# Reading an Antibody Interface on a MIP18 Family-like Domain

The target is a MIP18 family-like domain-containing protein from Bacteria, and the binder is an antibody Fv, a paired heavy and light variable domain. None of the effects described here has been tested at the bench; structures and outcomes alike are computed.

Target sequence: MSQSVKAELLDWLKPVQDPELHMSLVDLGLIYDADLDEAGKALIKMTLTSPGCPAADYLTHLVKERLLEKQGISEAQVDLVWEPQWNPTEMASEECKEVLGLW

Starting binder: VH: EVQLQQSGPELEKPGASVKISCKASGYIFTDDSINWVKQSNGKSLEWIGNILPRYAHASYNQKFKGRATLTVDKSSSTAYMQLKSLTSEDSAVYYCARIRSSNWYFDYWGQGTTLTVSS VL: DIQMTQSPASLSASVGETVTITCRASKNIYSYLAWYQQKQGKSPQLLVYNANTLAEGVPSRFSGSGSGTQFSLKINSLQPEDFGSYYCQHGWGSPYTFGGGTKLEIK

A model of the two together, with the target as the first chain:
Amino acid sequence: MSQSVKAELLDWLKPVQDPELHMSLVDLGLIYDADLDEAGKALIKMTLTSPGCPAADYLTHLVKERLLEKQGISEAQVDLVWEPQWNPTEMASEECKEVLGLW
Amino acid sequence: EVQLQQSGPELEKPGASVKISCKASGYIFTDDSINWVKQSNGKSLEWIGNILPRYAHASYNQKFKGRATLTVDKSSSTAYMQLKSLTSEDSAVYYCARIRSSNWYFDYWGQGTTLTVSS
Amino acid sequence: DIQMTQSPASLSASVGETVTITCRASKNIYSYLAWYQQKQGKSPQLLVYNANTLAEGVPSRFSGSGSGTQFSLKINSLQPEDFGSYYCQHGWGSPYTFGGGTKLEIK
Repeated sequence: MSQSVKAELLDWLKPVQDPELHMSLVDLGLIYDADLDEAGKALIKMTLTSPGCPAADYLTHLVKERLLEKQGISEAQVDLVWEPQWNPTEMASEECKEVLGLW
Repeated sequence: EVQLQQSGPELEKPGASVKISCKASGYIFTDDSINWVKQSNGKSLEWIGNILPRYAHASYNQKFKGRATLTVDKSSSTAYMQLKSLTSEDSAVYYCARIRSSNWYFDYWGQGTTLTVSS
Repeated sequence: DIQMTQSPASLSASVGETVTITCRASKNIYSYLAWYQQKQGKSPQLLVYNANTLAEGVPSRFSGSGSGTQFSLKINSLQPEDFGSYYCQHGWGSPYTFGGGTKLEIK
């Protein structure tokens, strides 16, 4: 159930883009964990490309708003986490790595 | 060439509200964040929050949430900070400052706006 | 919140001396540390970012060093125009916080 739920939530979040890079935060590998409890509360753990980014709050806002659009989600919590440190070589899709020049 | 021009000094009574402006020039206003910083007693610096002009999205230091409101007028490239329910502890110099997209440090600052709150 | 502890709080030095100001972060901030100079009656100005990179136009007598939790700003061959206050600031997440400042007075 949690693996199926995580995959479903990631697919749902795929349209949400990093406002500075204009790439999907799912494809960038910024979503570390996603879960949905029996009460309809979604919990997302995500990171940022830069921890000091001025758009951090806006991105968490976009994720929350996207989650609340999904049927069965009544509450959303997005936690910013810094461990493990984001590593796009290991975490981003091949398409994103090409745009970032990470081959 | 980048300039942040702030509105002039304010004198207010406890319980009042104040709105300070910050007019940006010399760059594309919607590209970069405008941040607000309080300086108390000519020493202590505190980040109040920022606004992303492109999205009109404000983020706040928890210490100031509920009392500070950040807004923008894109057509005039101007950011605003409103403080409500003023007390004498709000007497300070307030700066607007820019952080470029993807950065985290304040590269340009306004000249400051002095707020005095007295009975 | 990450606390930034700056020392000394004040410092007097003669023209031509070398001074060092330190800043300690309560958590690892890697190299997300900036330094600002504030001359009396003026707004702060960026001196250093990424711990050791000088901002444009900043004289080479200024240098920043450190990483993790311990950082320093060094001013070689102190000049009269260097008097004022100096602040460190971290950029490792929200909220940004500043050190308490160091007031540098020229003897």

Binder residues carry the prefix H: (heavy) or L: (light) and are numbered sequentially along each chain; residues without a prefix belong to the target.

The starting design sits over the target loop Ser50 to Pro54 and the helix that follows it. The second heavy-chain loop, CDR-H2, covers the helix: H:Leu52 lies against Pro54, Ala55 and Tyr58, H:Tyr55 against Pro19 and Tyr58, and H:His57 and H:Ser59 both hydrogen-bond to Asp57. H:Asn50 bonds to the backbone of Pro54. From CDR-H3, H:Ile99 meets Pro54, H:Ser102 bonds to Glu20, and H:Trp104 covers Gly52. The light chain brings L:Tyr32, L:Trp92 and L:Tyr96 to the loop, while the backbones of L:Gly91 and L:Gly93 pair with those of Gly52 and Pro51.

## 1. L:p.Trp92Tyr/L:p.Tyr96Trp

This step exchanges two aromatic residues in CDR-L3. L:Trp92 rests on Pro51 and Trp82; L:Tyr96 covers Gly52 and hydrogen-bonds to its backbone.

One would expect the L:p.Trp92Tyr/L:p.Tyr96Trp variant, compared with the parent sequence, to bind the target far more weakly. The model no longer settles on a reliable placement, so there are no new contacts to read. Both positions remain aromatic, which suggests that the size and polar groups of each ring matter too. The parent sequence is kept.

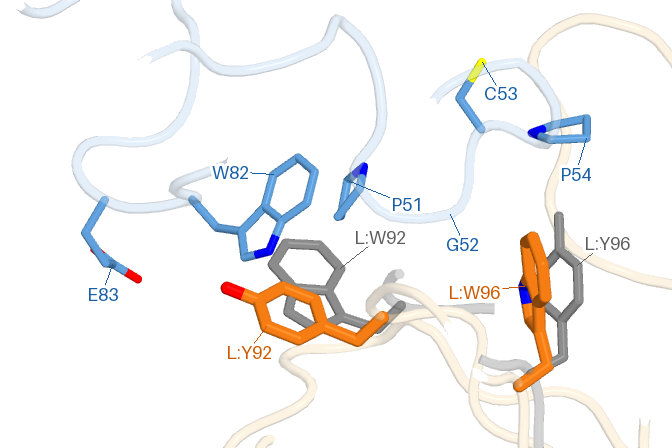
L:p.Tyr96Trp and L:p.Trp92Tyr, with the old side chains in gray, the new ones in orange and target residues, including Pro51, Gly52 and Trp82, in blue. Only one of the repeated predictions is pictured each time, with dashes for its possible hydrogen bonds; the text follows the consensus of the predictions, so the two can differ.

## 2. H:p.His57Tyr/H:p.Ser59Thr

Both replacements lie in CDR-H2, over the target helix. H:His57 hydrogen-bonds to Asp57 and rests on Tyr58 and His61; H:Ser59 bonds to Asp57 and touches it.

The H:p.His57Tyr/H:p.Ser59Thr variant is set against the parent sequence, and its predicted binding is found to be indistinguishable. H:Tyr57 keeps the bond to Asp57 and lies against Asp57, Tyr58 and His61. H:Thr59 still touches Asp57 but loses its bond. The likely reason for the even result is that one aromatic ring takes over from another. The pair is not carried forward.

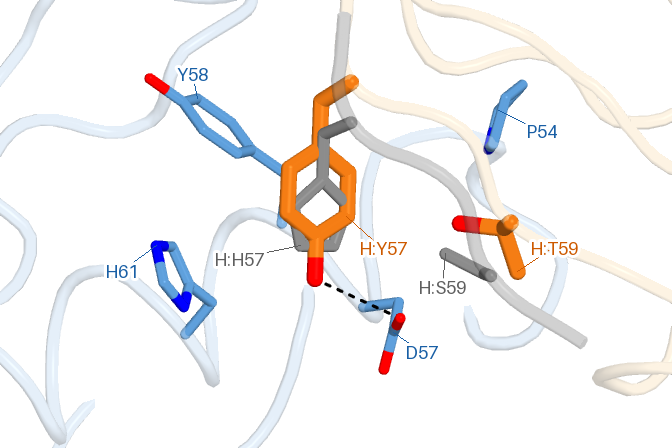
H:p.His57Tyr and H:p.Ser59Thr beside Pro54, Asp57, Tyr58 and His61 of the target.

## 3. H:p.His57Tyr/H:p.Ser59Thr/L:p.Tyr30Arg

The same CDR-H2 pair returns with a third replacement, in CDR-L1. The old contacts of H:His57 and H:Ser59 are as before; L:Tyr30 makes only slight contact with Glu83 and Gln85.

Introduced into the binder, H:p.His57Tyr/H:p.Ser59Thr/L:p.Tyr30Arg gives a predicted affinity that is improved. H:Tyr57 and H:Thr59 stay in contact with the helix, though neither now bonds to Asp57. L:Arg30 hydrogen-bonds to Gln85 and lies along it. Since the pair alone changes nothing, the gain points to the arginine, whose long, positively charged chain probably suits a polar patch that includes Glu83. All three replacements enter the parent sequence.

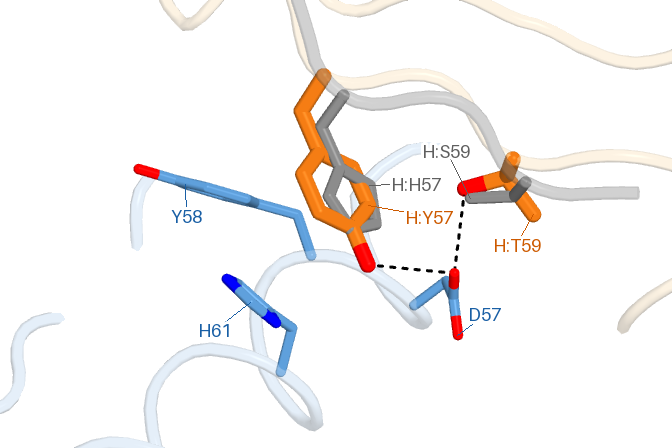
H:p.His57Tyr and H:p.Ser59Thr, as modelled in the triple variant, beside Asp57, Tyr58 and His61.

## 4. H:p.Tyr55Glu/H:p.Tyr57Phe

Two CDR-H2 tyrosines change here. H:Tyr55 hydrogen-bonds to the backbone of Pro19 and rests on Pro19 and Tyr58; H:Tyr57 lies against Asp57, Tyr58 and His61.

Note: H:p.Tyr55Glu/H:p.Tyr57Phe is expected to leave the complex with the target unchanged. H:Phe57 holds all three of its neighbors, which fits a position served mainly by an aromatic ring. H:Glu55 keeps only Tyr58, and the H:Ser102 bond to Glu20 and the L:Gly93 backbone bond to Pro51 also vanish. The contacts do not explain why these losses cost nothing. The parent sequence stands.

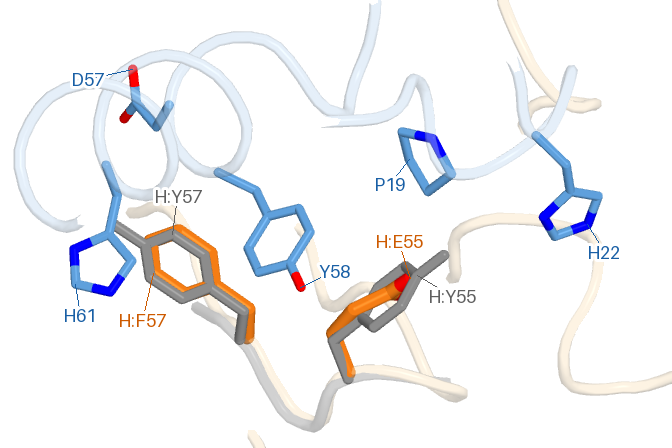
H:p.Tyr57Phe and H:p.Tyr55Glu, with target residues including Pro19, Asp57, Tyr58 and His61.

## 5. H:p.Tyr55Glu/H:p.Thr59His/H:p.Ile99Phe

H:Tyr55 again bonds to the backbone of Pro19 and rests on Pro19 and Tyr58. H:Thr59, also in CDR-H2, touches Asp57, and H:Ile99 in CDR-H3 lies against Pro54.

Against the parent sequence, H:p.Tyr55Glu/H:p.Thr59His/H:p.Ile99Phe is predicted to leave the binder a poorer binder. H:Glu55 retains Tyr58 alone, while H:His59 and H:Phe99 keep their predecessors' contacts. The whole pose shifts, however, and H:Ser102 loses its bonds to Glu20, as L:Gly93 does its bond to Pro51. Bulkier side chains at 59 and 99 may cause the shift, but the three replacements cannot be separated. None is kept.

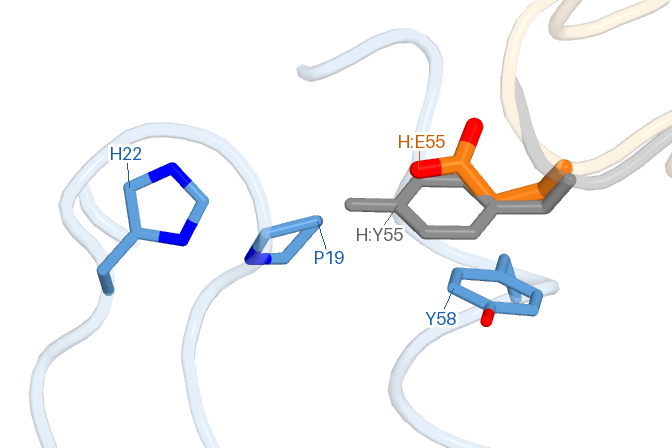
H:p.Tyr55Glu beside Pro19, His22 and Tyr58 of the target.

## 6. H:p.Tyr55Leu/H:p.Tyr57Leu

Both CDR-H2 tyrosines become leucine. The old H:Tyr55 bonds to the backbone of Pro19 and touches Pro19 and Tyr58; H:Tyr57 covers Asp57, Tyr58 and His61.

With H:p.Tyr55Leu/H:p.Tyr57Leu, the predicted affinity of the binder for the target falls steeply. No dependable arrangement emerges from the model. Leucine is greasy but has neither ring nor hydroxyl, so the likely loss is aromatic and polar contact with the helix, though the pair does not show which position matters more. The parent sequence remains.

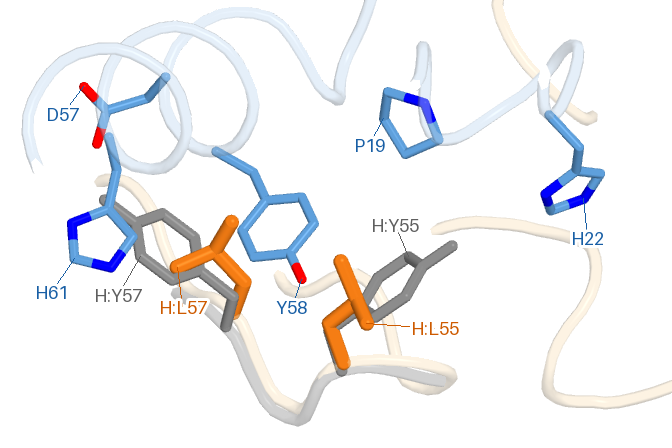
H:p.Tyr57Leu and H:p.Tyr55Leu laid onto the earlier design's pose, near Pro19, Asp57, Tyr58 and His61.

## 7. H:p.Ala56Asp/H:p.Ser101Asp

One aspartate enters CDR-H2 and another CDR-H3. H:Ala56 has no steady contact with the target; H:Ser101 rests against Glu20.

One would expect the H:p.Ala56Asp/H:p.Ser101Asp variant, compared with the parent sequence, to bind the target more tightly. H:Asp56 still touches nothing steadily, and H:Asp101 places a like charge close to Glu20. Elsewhere, H:Ser102 gains contact with Cys53. The contacts do not account for the gain, and like charges would ordinarily argue against it. Both aspartates join the parent sequence.

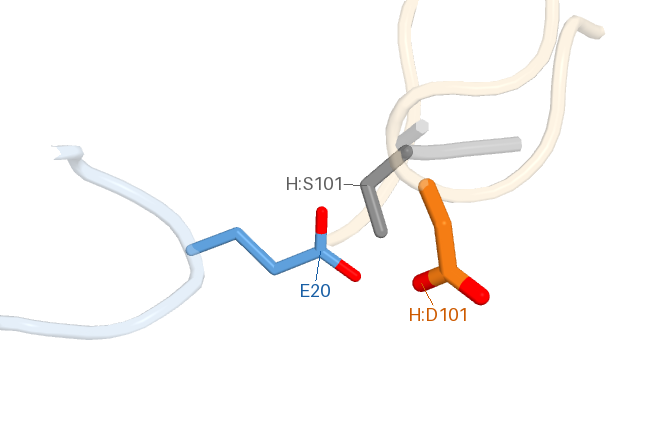
H:p.Ser101Asp beside Glu20 of the target.

## 8. H:p.Tyr57Asn/H:p.Thr59Tyr

These replacements move the aromatic ring of CDR-H2 from position 57 to position 59. H:Tyr57 now hydrogen-bonds to Asp57 and rests on Asp57, Tyr58 and His61; H:Thr59 touches Asp57.

The H:p.Tyr57Asn/H:p.Thr59Tyr variant is set against the parent sequence, and its predicted binding is found to be inferior by a wide margin. The model offers no trustworthy pose. Asparagine is polar but small and has no ring, and a tyrosine two positions along apparently does not compensate. The parent sequence is unchanged.

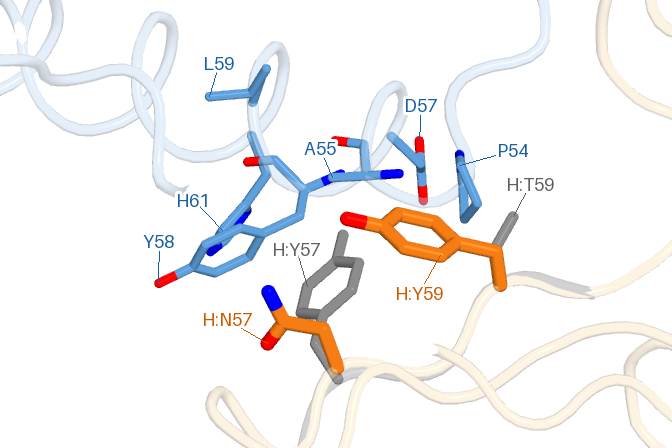
H:p.Thr59Tyr and H:p.Tyr57Asn laid onto the earlier design's pose, near Asp57, Tyr58, His61 and their neighbors.

## 9. H:p.Leu52Phe/H:p.Tyr57Arg/L:p.Tyr96Arg

H:Leu52 in CDR-H2 lies against Pro54, Ala55 and Tyr58. H:Tyr57 bonds to Asp57 and covers Tyr58 and His61, and L:Tyr96 in CDR-L3 bonds to the backbone of Gly52 while resting on it.

Introduced into the binder, H:p.Leu52Phe/H:p.Tyr57Arg/L:p.Tyr96Arg gives a predicted affinity that is badly compromised. The complex cannot be placed with confidence. Arginine should attract Asp57 by charge, so charge alone probably does not replace what the tyrosine provides; the share of each replacement is unknown. None is carried forward.

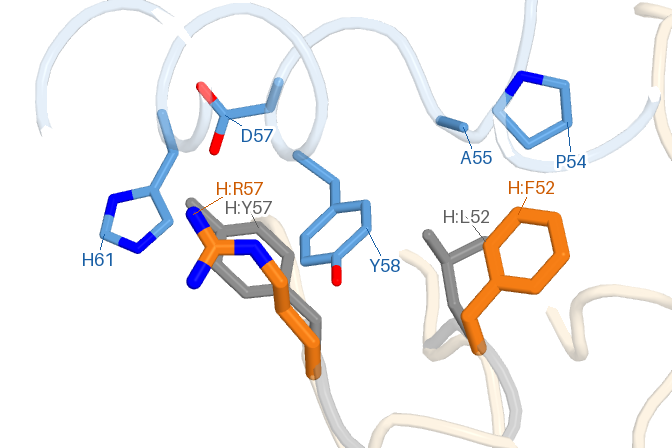
H:p.Tyr57Arg and H:p.Leu52Phe laid onto the earlier design's pose, near Pro54, Ala55, Asp57, Tyr58 and His61.

## 10. H:p.Tyr55Arg/L:p.Gly93Trp

H:Tyr55 in CDR-H2 rests on Pro19 and Tyr58. L:Gly93 in CDR-L3 has no side chain and pairs backbone to backbone with Pro51.

Note: H:p.Tyr55Arg/L:p.Gly93Trp is expected to weaken the complex with the target severely. The predicted pose is too uncertain to yield contacts. A large tryptophan in place of glycine may crowd the loop, but the arginine could contribute equally. The parent sequence is retained.

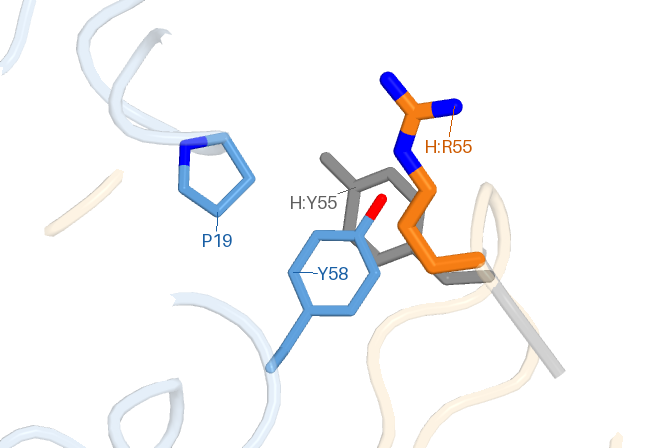
H:p.Tyr55Arg beside Pro19 and Tyr58 of the target.

## 11. H:p.Ser33Asn/L:p.Tyr96Val

H:Ser33 in CDR-H1 touches Pro54. L:Tyr96 again covers Gly52 and bonds to its backbone.

Against the parent sequence, H:p.Ser33Asn/L:p.Tyr96Val is predicted to leave the binder a poorer binder. H:Asn33 only grazes Pro54, and L:Val96 has no lasting contact. H:Asn50 loses its bond to Pro54, and H:Leu52 its hold on Pro54 and Ala55. New contacts from H:Trp104 to Pro54, L:Tyr32 to Gly52 and L:Ser94 to Asp57 do not offset this. Valine's side chain cannot hydrogen-bond, a plausible part of the loss. Neither replacement is kept.

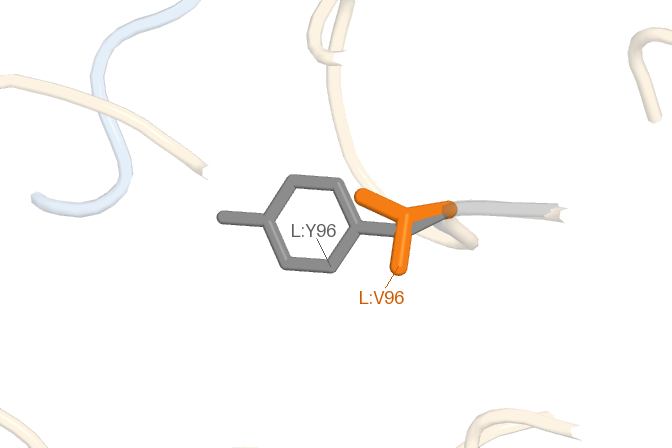
L:p.Tyr96Val, with the old binder laid onto the new pose and no target residue close enough to be drawn.

## 12. H:p.Asn50Trp/H:p.Tyr57Asn

Both positions belong to CDR-H2. H:Asn50 hydrogen-bonds to the backbone of Pro54; H:Tyr57 bonds to Asp57 and rests on Asp57, Tyr58 and His61.

With H:p.Asn50Trp/H:p.Tyr57Asn, the predicted affinity of the binder for the target drops sharply. Once more the model gives no firm pose. Tryptophan is much larger than asparagine and may not fit beside Pro54, while position 57 again loses its ring. The two effects remain entangled, and the parent sequence stays.

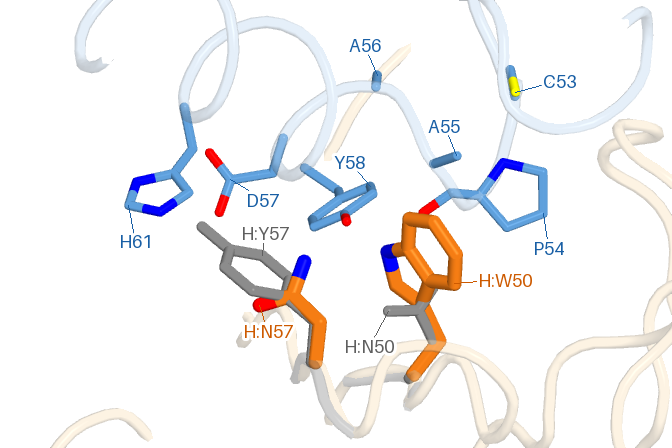
H:p.Tyr57Asn and H:p.Asn50Trp laid onto the earlier design's pose, near target residues including Pro54, Asp57, Tyr58 and His61.

## 13. H:p.Tyr57Thr/L:p.Tyr32Trp

H:Tyr57 has the same contacts with Asp57, Tyr58 and His61. L:Tyr32 in CDR-L1 lies against Pro51.

One would expect the H:p.Tyr57Thr/L:p.Tyr32Trp variant, compared with the parent sequence, to bind the target far more weakly. No credible interface is modelled. Threonine keeps a hydroxyl but not the ring, consistent with a need for aromatic surface at 57, although the larger tryptophan at L:32 may also contribute. Neither replacement enters the parent sequence.

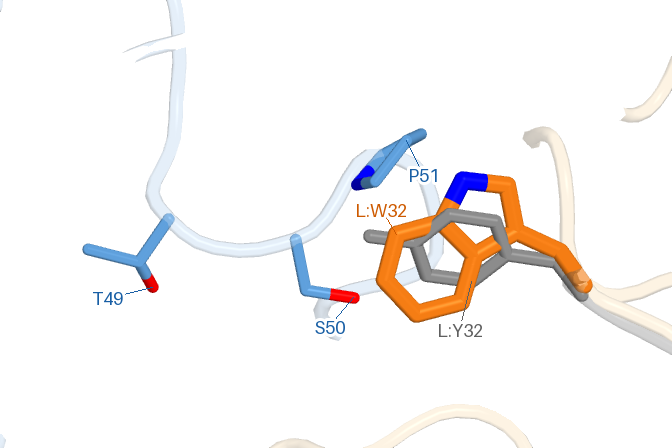
L:p.Tyr32Trp laid onto the earlier design's pose, near Thr49, Ser50 and Pro51.

## 14. L:p.Gly93Leu/L:p.Tyr96Gln

Both replacements fall in CDR-L3. L:Gly93 pairs with the backbone of Pro51; L:Tyr96 covers Gly52 and bonds to its backbone.

The L:p.Gly93Leu/L:p.Tyr96Gln variant is set against the parent sequence, and its predicted binding is found to be inferior. L:Leu93 turns to Trp82 and its backbone bond is gone, while L:Gln96 scarcely reaches Gly52. H:Asn50 gains contact with Pro54 and L:Trp92 a backbone bond with Gly52, but H:Ser102 loses Glu20 and Cys53, and L:Arg30 its bond to Gln85. Glutamine is polar yet has no ring to cover Gly52, which may explain part of the loss. The parent sequence is kept.

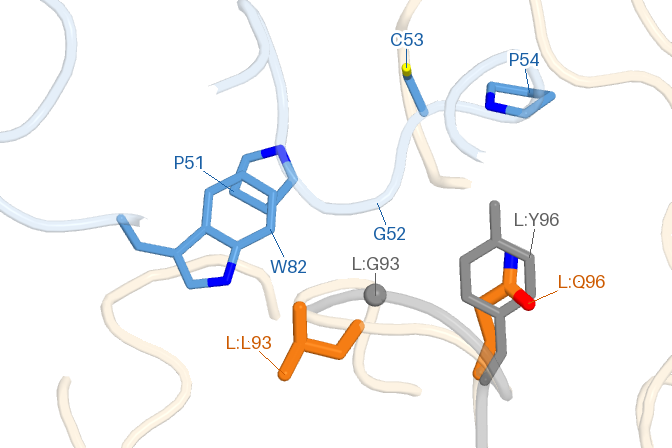
L:p.Tyr96Gln and L:p.Gly93Leu, with target residues including Pro51, Gly52 and Trp82.

## 15. H:p.Asn50Leu/H:p.Asp101Ile

H:Asn50 in CDR-H2 bonds to the backbone of Pro54. H:Asp101 in CDR-H3, which came in with step 7, holds its negative charge close to Glu20.

Introduced into the binder, H:p.Asn50Leu/H:p.Asp101Ile gives a predicted affinity that is improved. H:Leu50 gives up the hydrogen bond but lies against Pro54, and H:Ile101 rests on Glu20. H:Ser102 loses its bond to Glu20 and its contact with Cys53. A greasy side chain of moderate size plausibly suits Pro54, though the pair does not reveal which replacement helps. Both enter the parent sequence.

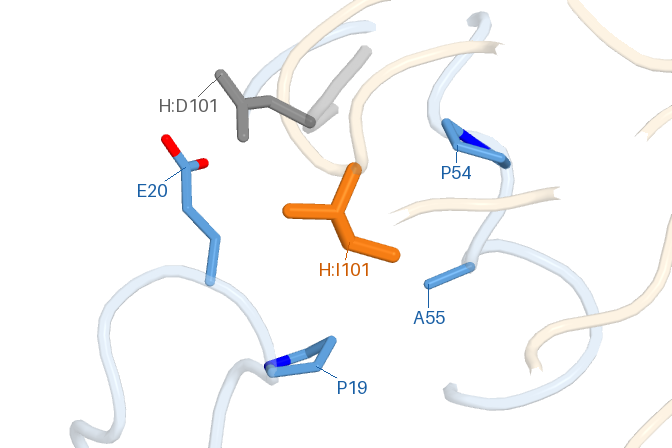
H:p.Asp101Ile, with Pro19, Glu20, Pro54 and Ala55 of the target.

## The final design

The last parent sequence is the best overall, and its binding is predicted to be far better than that of the starting design. It carries H:p.Asn50Leu/H:p.Ala56Asp/H:p.His57Tyr/H:p.Ser59Thr/H:p.Ser101Ile/L:p.Tyr30Arg. In its modelled interface, L:Arg30 forms a salt bridge with Glu83 and bonds to the backbone of Trp82, and H:Tyr57 and H:Thr59 both bond to Asp57.

Final binder: VH: EVQLQQSGPELEKPGASVKISCKASGYIFTDDSINWVKQSNGKSLEWIGLILPRYDYATYNQKFKGRATLTVDKSSSTAYMQLKSLTSEDSAVYYCARIRISNWYFDYWGQGTTLTVSS VL: DIQMTQSPASLSASVGETVTITCRASKNIRSYLAWYQQKQGKSPQLLVYNANTLAEGVPSRFSGSGSGTQFSLKINSLQPEDFGSYYCQHGWGSPYTFGGGTKLEIK

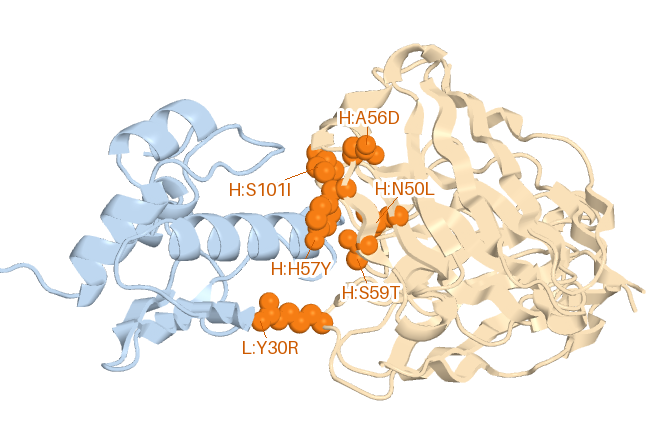
The whole final complex, with the target in pale blue, the binder in pale orange and the side chains that differ from the start as orange spheres.

## What this target wants from a binder

The predictions favor an aromatic residue at H:57, over Asp57, Tyr58 and His61. Histidine, tyrosine and phenylalanine are all tolerated there, whereas every variant with leucine, asparagine, arginine or threonine fares far worse, always with another replacement alongside. At H:55, tyrosine is the safe choice against Pro19 and Tyr58: glutamate is neutral in one combination and part of a loss in another, and leucine and arginine appear only in steep losses.

Around Pro54, the predictions favor compact side chains: leucine at H:50 and H:52, isoleucine at H:99 and serine at H:33. Larger replacements at these positions occur only in weaker variants, though never alone. Small serine or threonine serves at H:59, beside Asp57.

On the light chain, L:Tyr96 looks hard to replace, since tryptophan, arginine, valine and glutamine all accompany losses. L:Trp92, L:Tyr32 and L:Gly93 are also best left alone, on thinner evidence. The clearest single lesson is at L:30, where a long, positively charged arginine suits the patch of Trp82, Glu83 and Gln85.

Near Glu20 the guidance is less certain. Aspartate and then isoleucine at H:101 each arrive with a predicted gain, but each has a partner, so neither charge nor greasiness can be named as the cause.